The target is a DUF3630 domain-containing protein from Flavobacteriales.

Target sequence: MVINHDFHDYDPKSLFKESDSLKYLNEDLLQCKFPLVDIIIDLGWYGELTSDRGEFRIYIIKSENWEIPSNIIYPKSTEETKELLTKILQYYTSIGDKNEHDNEHN

Starting antibody Fv, numbered sequentially along its heavy chain (HC) and light chain (LC): VH: EVQLVQSGAEVKKPGASVKVSCKASGFTSTNYYVHWVRQRPGQGLEWIGWINPKKGRSMFDPKFQGKARITVDASISTAYLELSRLRSDDTAVYYCSRDDHDYWGQGTLVTVSS VL: AVVMTQTPLSLPVTLGQPASISCKSSQSLDDGDIFPNLNWFQQRPGQSPKRLIYLEFARDSGVPDRFSGSGSGTDFTLKISRVEAEDLGVYYCWQEIGGFLTFGQGTKLEIK

The two are predicted to dock like this:
């Protein structure tokens, strides 16, 4: 599992500050790869950085197919984002561990 | 407040086409796929397809491939469903929703009768 | 194509009693790479569908806590701990798989 982590505890929907939005928000906040199941989990912020308009978005991508994501999730706060992302990452970590055990006989 | 407001009811003859609109407000509409779903009288929900408003790419249930077309006019935050070669069994309420279906339009009744 | 099968199709209930609706996905036995994204709608007569539960367990905003979702693998359940008159209507499970959105047939919740 490869983790790229640039997700900060800043929520423009809770308290908007343009300088913090410009500093902390972008479309590439966190990415985790699960190569044994060919899954990418991608968190980003999508929308204007000069206002609180925009959304966090979690992509679940199978086989590099960004055109047809396996799922797109739209958390409504950083708190919900952390909760949902934790559940998603735990799920795919669990699957990765099972597949490693299954593949050890190769 | 998030809203999806659809165009009014339509009455069409068999063989005609119809274009239903779905205007978004209260959110950045290009951040959300738009889905179309129909419900024929007394029946369940049938998915028609979606559009990615940023890229214009659509996907359809095979039953609607070649019959349905989904487009977006981003300048007015409006998605459209166009159905061609209407038959009487296309009589239904047609709904739009944004991905992940937390908000739906009010529905548009399309009646196809001779 | 994936099929979502709901049981029962009609569920007679007594107000104040619990109700349970089952949904099964035909998604294959070896597809553990699909995150559980099973969702539930409620549709009251003459209204648009309303999302109740998403990601199997999460209640949408404003949904009473008498509604709960559960499940694993291909088997999912919506429970209502105490049915109220406002809960009458049709309930749909749905899932998005491979870019295709699939609905169950619906379960009509009605007075016994």
């Amino acid at each position: 599992m490869v983790i790229n982590h640039d997700f900060h505890d800043y929520d423009p929907k809770s308290l908007f500050k343009e300088s913090d939005s410009l500093k902390y928000l972008n479309e590439d906040l966190l990415q985790c790869k699960f190569p044994l199941v060919d899954i990418i989990i991608d968190l980003g912020w999508y929308g204007e950085l000069t206002s609180d308009r925009g959304e966090f978005r979690i992509y679940i991508i199978k086989s590099e197919n960004w055109e047809i994501p396996s799922n797109i999730i739209y958390p409504k706060s950083t708190e919900e984002t952390k909760e949902l992302l934790t559940k998603i990452l735990q799920y795919y970590t669990s699957i990765g561990d099972k597949n490693e055990h299954d593949n050890e006989h190769n | 407040e998030v809203q999806l407001v659809q165009s009014g009811a339509e009455v069409k003859k068999p063989g005609a086409s119809v274009k239903v609109s779905c205007k978004a407000s209260g959110f950045t509409s290009t951040n959300y796929y738009v889905h179309w779903v129909r419900q024929r009288p007394g029946q369940g929900l049938e998915w028609i397809g979606w559009i990615n408003p940023k890229k214009g790419r659509s996907m359809f249930d095979p039953k609607f491939q070649g019959k349905a077309r989904i487009t977006v006019d981003a300048s007015i935050s409006t998605a459209y469903l166009e159905l061609s070669r209407l038959r009487s069994d296309d009589t239904a309420v047609y709904y739009c929703s944004r991905d992940d279906h937390d908000y739906w339009g009010q529905g548009t009744l399309v009646t196809v009768s001779s | 194509a994936v099929v979502m099968t709901q049981t029962p199709l009609s569920l007679p209930v007594t107000l104040g009693q619990p109700a349970s609706i089952s949904c099964k996905s035909s998604q294959s036995l070896d597809d553990g790479d699909i995150f559980p994204n099973l969702n539930w709608f409620q549709q009251r007569p003459g209204q648009s569908p309303k999302r109740l539960i998403y990601l199997e367990f999460a209640r949408d905003s404003g949904v009473p806590d008498r509604f709960s979702g559960s499940g694993s693998g291909t088997d999912f359940t919506l429970k209502i701990s105490r049915v109220e008159a406002e809960d009458l209507g049709v309930y749909y499970c749905w899932q998005e798989i491979g870019g295709f959105l699939t609905f169950g047939q619906g379960t009509k919740l009605e007075i016994k």

All structures and effects here come from computational prediction, not measurement, so real binding may differ.

The first mutant is HC K55Y in CDR-H2. The starting Fv, our initial template, has no reliable placement on the target, so the lysine has no assignable partner. The prediction is essentially unchanged. Placement stays uncertain with tyrosine, and the substitution is dropped.

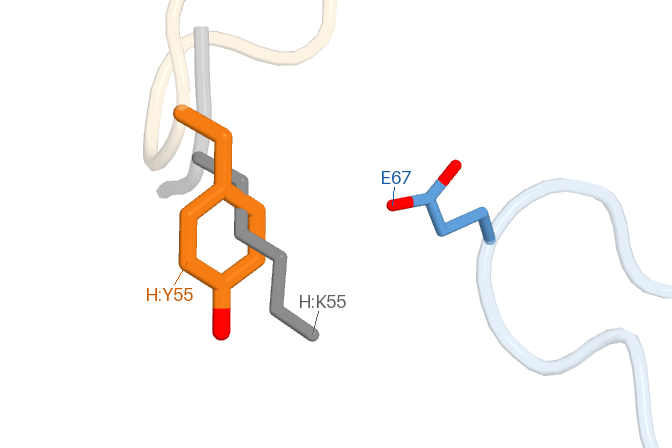
HC K55Y is shown with target E67, with the old side chain in gray, the new one in orange and the target in blue. Dashes in these pictures mark polar contacts in a single prediction; the discussion ignores those that don't recur across predictions.

HC Y32F/R57N removes a hydroxyl in CDR-H1 and a positive charge in CDR-H2, neither with a known contact. It performs about like the template in silico. There is still no dependable pose to interpret.

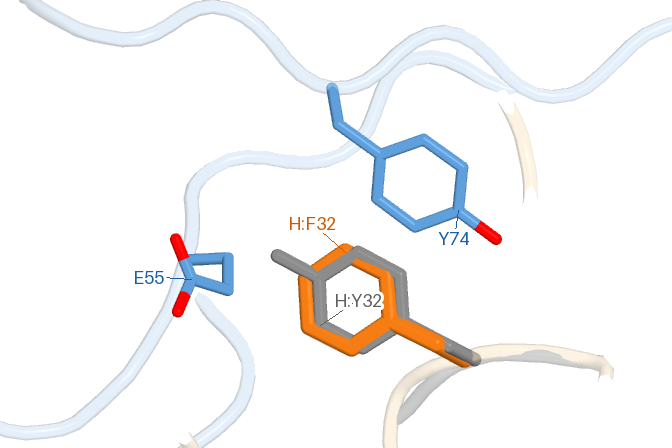
HC Y32F is shown with target E55 and Y74.

LC F35Y adds a hydroxyl to a CDR-L1 ring whose partners are likewise undefined. This is expected to neither help nor hurt. The binding mode remains unresolved, and the template stays.

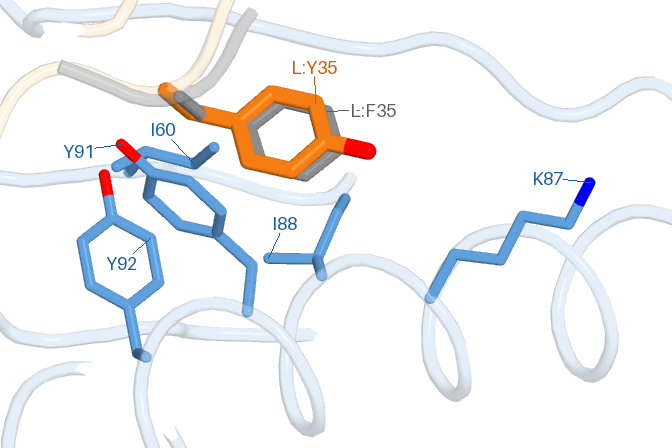
LC F35Y is shown with target I60, K87, I88, Y91 and Y92.

HC K55N/R57A with LC E96D removes two positive charges and shortens a CDR-L3 acid, all without established contacts. The mutant is inferior by the score. With neither version docked convincingly, the structures cannot say why.

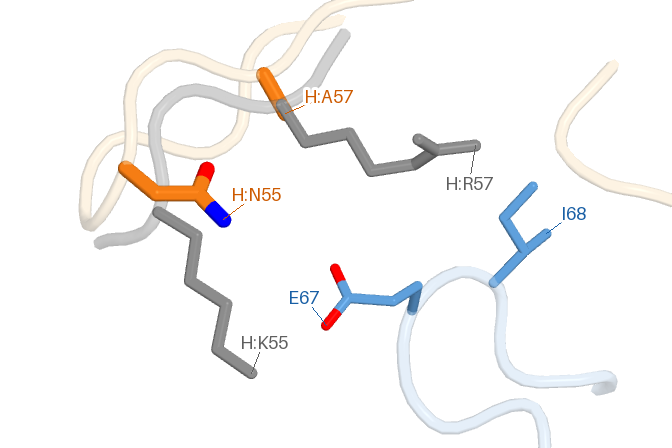
HC K55N/R57A is shown with target E67 and I68.

LC F35L/G99L puts leucines in CDR-L1 and CDR-L3, again replacing residues with no assignable partners. It outperforms the template in silico by a wide margin and takes its place. A defined pose appears: LC L35 rests against target I60, I88 and Y91 and has a backbone hydrogen bond to target Y92, while LC L99 meets target I72. Hydrophobic contact from two loops plausibly anchors the Fv, and replacing glycine may also stiffen CDR-L3, but neither substitution is tested alone.

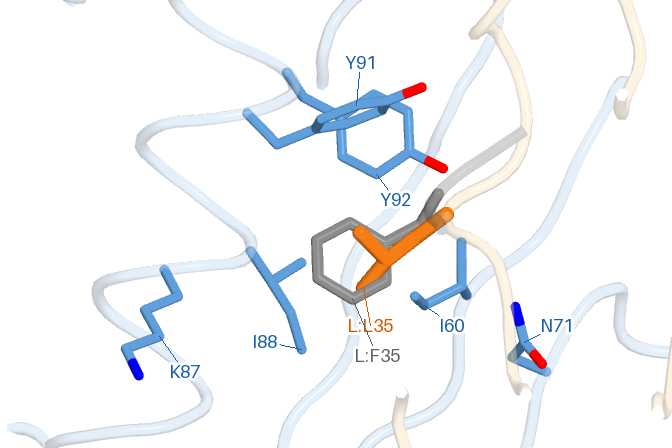
LC F35L is shown with target I60, N71, K87, I88, Y91 and Y92.

HC D100N neutralizes a CDR-H3 aspartate that lies against target Y74. The mutant is predicted to bind more tightly and becomes the template. Asparagine keeps that contact, although LC L99 loses target I72. Since the size hardly changes, the likely explanation is that a neutral amide costs less to shield from water beside an aromatic ring than a carboxylate does.

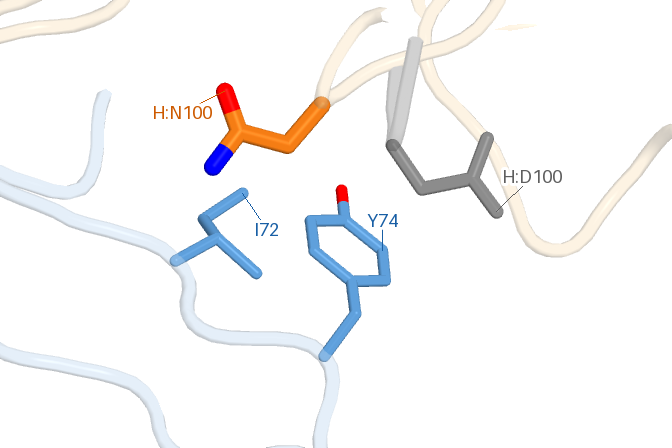
HC D100N is shown with target I72 and Y74.

Next comes HC Y33R with LC E96Q. The tyrosine hydrogen-bonds to the backbone of target E67 and leans on target I72, while the glutamate only grazes target S70 and N71. The pair is predicted to destabilize the complex severely. Neither new residue holds a lasting contact, and HC Y32, W50 and R57 lose their contacts with target E55, I68 and E67, respectively. Gains at HC N100 and LC Y54 do not compensate. Losing the tyrosine ring is the likelier cause, given how little the glutamate touches.

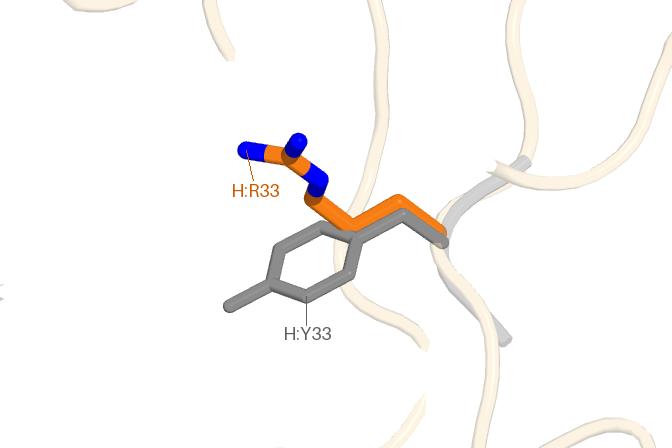
HC Y33R is shown with the old binder laid onto the new pose, with no target residue close enough to draw.

HC D99T with LC D33T replaces two aspartates. HC D99 both contacts and hydrogen-bonds to target Y74, and LC D33 forms a salt bridge with target K62 and a backbone hydrogen bond to target Y92. This mutant underperforms in silico. HC T99 still touches target Y74 but loses the hydrogen bond. LC T33 keeps the backbone bond and reaches target V37, but offers target K62 only a neutral hydrogen bond. HC N31 gains interactions as HC Y33 and W50 lose some. Probably at least one carboxylate is worth more than the contacts replacing it.

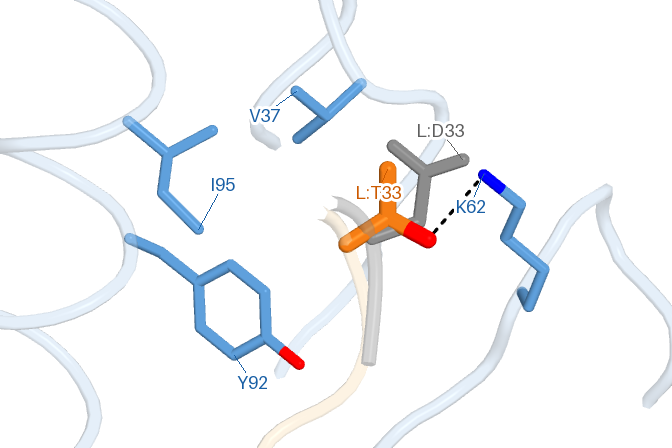
LC D33T is shown with target V37, K62, Y92 and I95.

LC G32S/I34D changes a glycine that brushes target Y91 and I95, and an isoleucine with a backbone hydrogen bond to target Y91. The combination is expected to hurt. Yet both new residues make backbone bonds to target Y91, LC D34 bonds to target S70, and LC N37 engages target N71, while HC R57 slips off target E67. Desolvating the new aspartate may cost more than the added hydrogen bonds return.

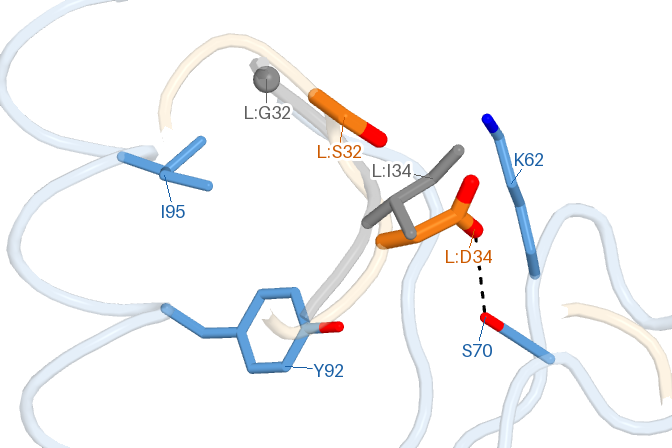
LC G32S/I34D is shown with target K62, S70, Y92 and I95.

HC D99E with LC G32S/L35F alters the aspartate bonded to target Y74, the same lightly touching glycine, and the leucine now lying on target I60 and Y91. By the score it is roughly a tie, so the template stays. LC F35 extends its reach to target I73, I88 and Y92, LC S32 makes a backbone bond to target Y91, and LC L55 meets target L84. However, HC E99 lacks the hydrogen bond to target Y74, and LC F35 lacks the leucine's backbone bond to target Y92. Gains and losses may cancel.

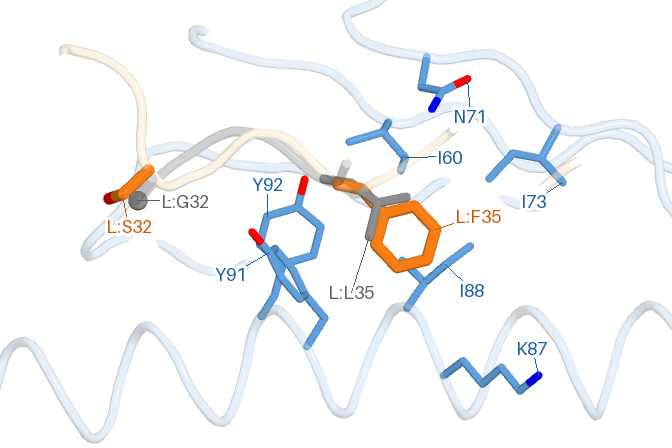
LC G32S/L35F is shown with target I60, N71, I73, K87, I88, Y91 and Y92.

HC N31Q/D99V with LC P36F involves three loops. HC N31 has a backbone hydrogen bond to target R57, HC D99 bonds to target Y74, and LC P36 sits against target Y91. The mutant is predicted to bind far more weakly. It has no trustworthy pose, so no new contacts can be assigned. Valine cannot replace the aspartate's hydrogen bond, and a bulky ring in place of proline could distort CDR-L1, but the effects cannot be separated.

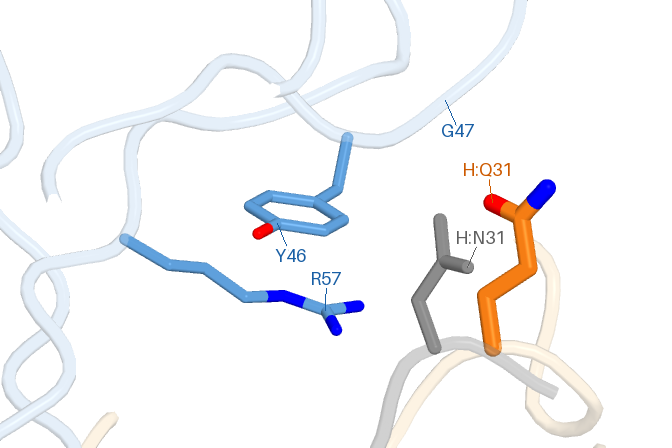
HC N31Q is shown with target Y46, G47 and R57.

LC I34V/L35F/G98D revisits the leucine on target I60 and Y91, together with the isoleucine and glycine whose backbones bond to target Y91 and S70, respectively. This set is predicted to stabilize the complex and is carried forward as the template. LC V34 and D98 preserve those backbone bonds. LC F35 nestles among target I60, I73, I88, Y91 and Y92, with backbone bonds to target N71 and Y92. LC N37, Y54 and L55 also pick up target N71, K76 and L84, respectively. Better filling of the hydrophobic patch is an attractive explanation, but the same ring is present in the starting Fv and brings no net gain alongside HC D99E and LC G32S, so its companions probably matter.

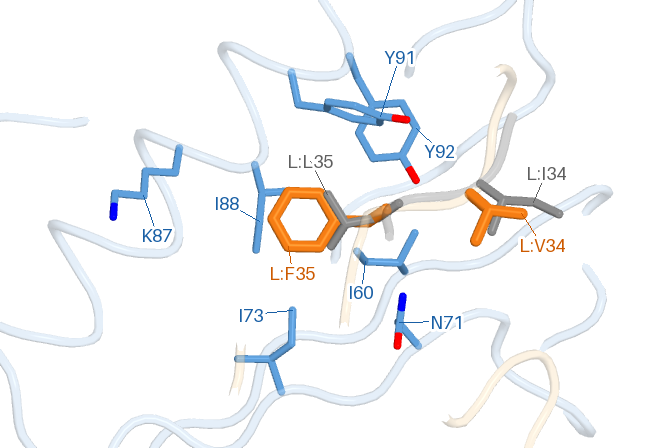
LC I34V/L35F is shown with target I60, N71, I73, K87, I88, Y91 and Y92.

HC Y32T with LC D33Y/D60N replaces a tyrosine that hydrogen-bonds to target E55 and rests on target Y74, plus two aspartates that form salt bridges with target K62 and K76, respectively. By the score, the result is inferior. HC T32 bonds to target Y74 instead, and LC Y33 contacts target V37 and I95 and bonds to target N99, while LC N60 only skims target K76. HC D102 picks up that lysine, but HC D99 ends up near the like-charged target E55, and CDR-L1 loses two backbone bonds. Poorer charge pairing probably outweighs the new contacts.

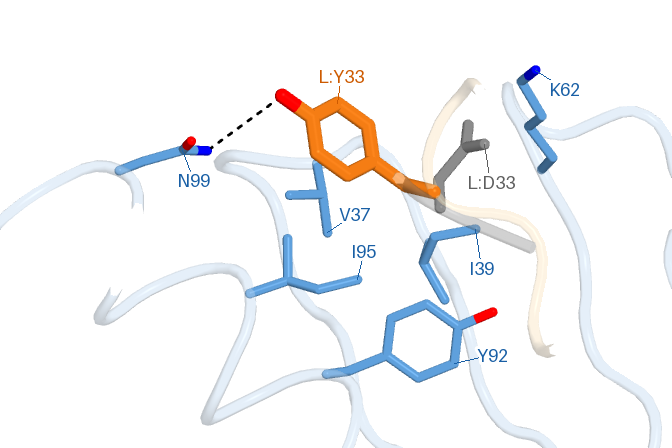
LC D33Y is shown with target V37, I39, K62, Y92, I95 and N99.

In HC R57P with LC D30N/L99I, the outgoing arginine forms a salt bridge with target E67, the aspartate has a backbone bond to target Y91, and the leucine now covers target I68 and P69. The mutant underperforms badly in silico. Proline finds no stable partner, LC I99 retains only target P69, and LC F35 loses its backbone bond to target N71, though LC N30 keeps its own to target Y91. The likely problem is that both chains loosen their hold on the target loop from E67 to P69.

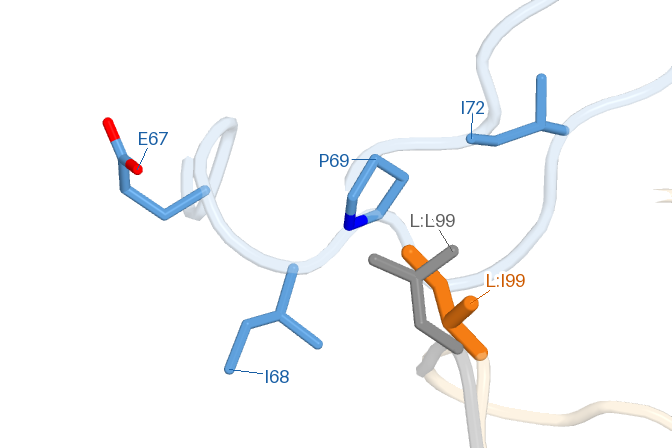
LC L99I is shown with target E67, I68, P69 and I72.

HC N31D with LC G32S changes two residues whose backbones hydrogen-bond to target R57 and Y91, respectively. Predicted binding stays about level, and the template is kept. Both bonds survive, presumably because they depend little on these side chains.

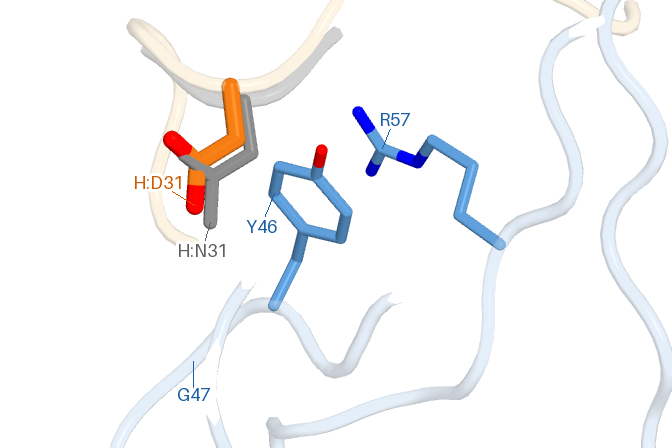
HC N31D is shown with target Y46, G47 and R57.

HC N31D is then paired with LC V34I, so the outgoing residues again have backbone bonds to target R57 and Y91. This is expected to hurt a great deal. The Fv no longer settles into a reliable pose. Since HC N31D is tolerated beside LC G32S, suspicion falls on the extra methyl group at LC 34. Earlier designs dock with isoleucine there, though, so any penalty probably depends on context, and the contacts do not explain it.

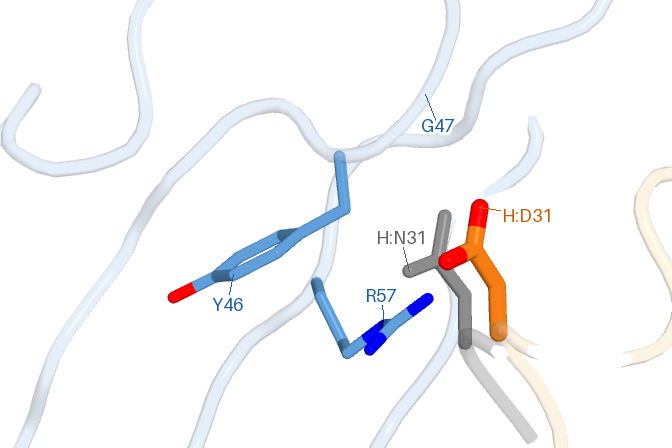
HC N31D, here from the pairing with LC V34I, is shown with target Y46, G47 and R57.

HC Y32E/R57Y with LC E96T replaces the tyrosine on target E55 and Y74, the arginine paired with target E67, and the glutamate at the edge of target S70 and N71. Much weaker binding is predicted. The Fv shifts: HC E32 forms a salt bridge with target R57 and touches target I72, HC Y57 lies against target E67 without a charge to offer it, and LC T96 has no consistent partner. New salt bridges form at HC R98 and D102, but HC N31 and LC F35 each lose a backbone bond. An acid placed near target E55 may push the Fv into this poorer arrangement.

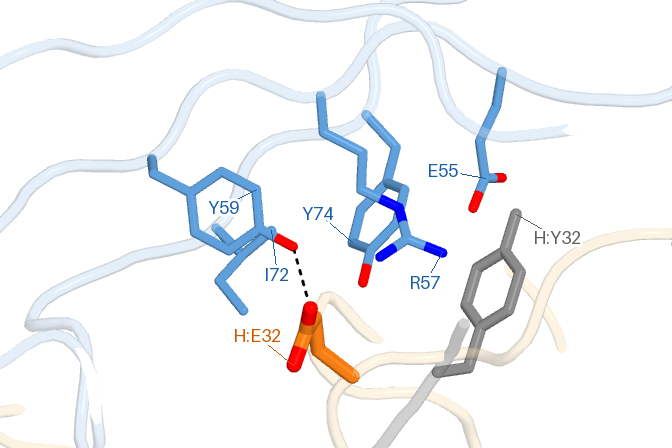
HC Y32E is shown with target E55, R57, Y59, I72 and Y74.

The best design overall is the template set by LC I34V/L35F/G98D. It differs from the start by HC D100N and LC I34V/G98D/G99L, since LC 35 returns to phenylalanine. It is far superior to the start by the score, although its predicted interface is only moderately confident.

Final Fv: VH: EVQLVQSGAEVKKPGASVKVSCKASGFTSTNYYVHWVRQRPGQGLEWIGWINPKKGRSMFDPKFQGKARITVDASISTAYLELSRLRSDDTAVYYCSRDNHDYWGQGTLVTVSS VL: AVVMTQTPLSLPVTLGQPASISCKSSQSLDDGDVFPNLNWFQQRPGQSPKRLIYLEFARDSGVPDRFSGSGSGTDFTLKISRVEAEDLGVYYCWQEIDLFLTFGQGTKLEIK

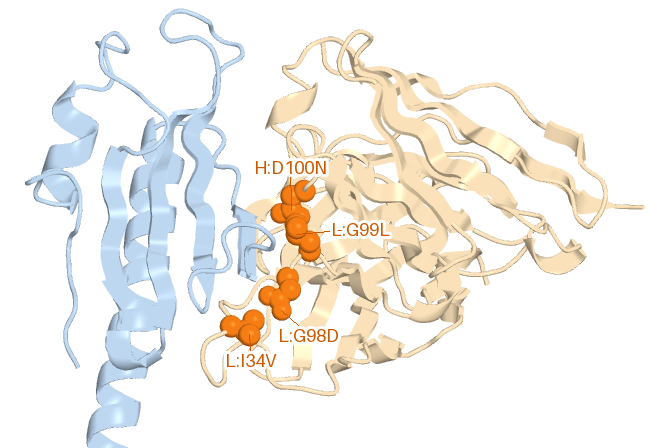
The whole final complex is shown with the target in pale blue, the binder in pale orange and the side chains that differ from the start as orange spheres.

For this target, the predictions favor a hydrophobic side chain at LC 35, against the patch around target I60, I88 and Y91. Leucine serves, and phenylalanine covers more of the patch given suitable neighbors. The surrounding CDR-L1 backbone bonds to target Y91 and Y92, and the best-scoring loop has valine at LC 34 and proline at LC 36. Leucine at LC 99, present in every design with a defined pose except the much poorer one carrying isoleucine, supplies a second hydrophobic contact on target I68 and P69.

On the heavy chain, the predictions favor tyrosines at HC 32 and 33, and a hydrogen-bonding aspartate at HC 99 beside a neutral asparagine at HC 100, both against target Y74. They also favor keeping opposite charges paired: LC D33 with target K62, LC D60 with target K76, and HC R57 with target E67. The things to avoid, all inferred from mutants with several substitutions, are charges in place of the CDR-H1 tyrosines, an acid at LC 34, bulk at LC 36, and trading those salt bridges for neutral contacts.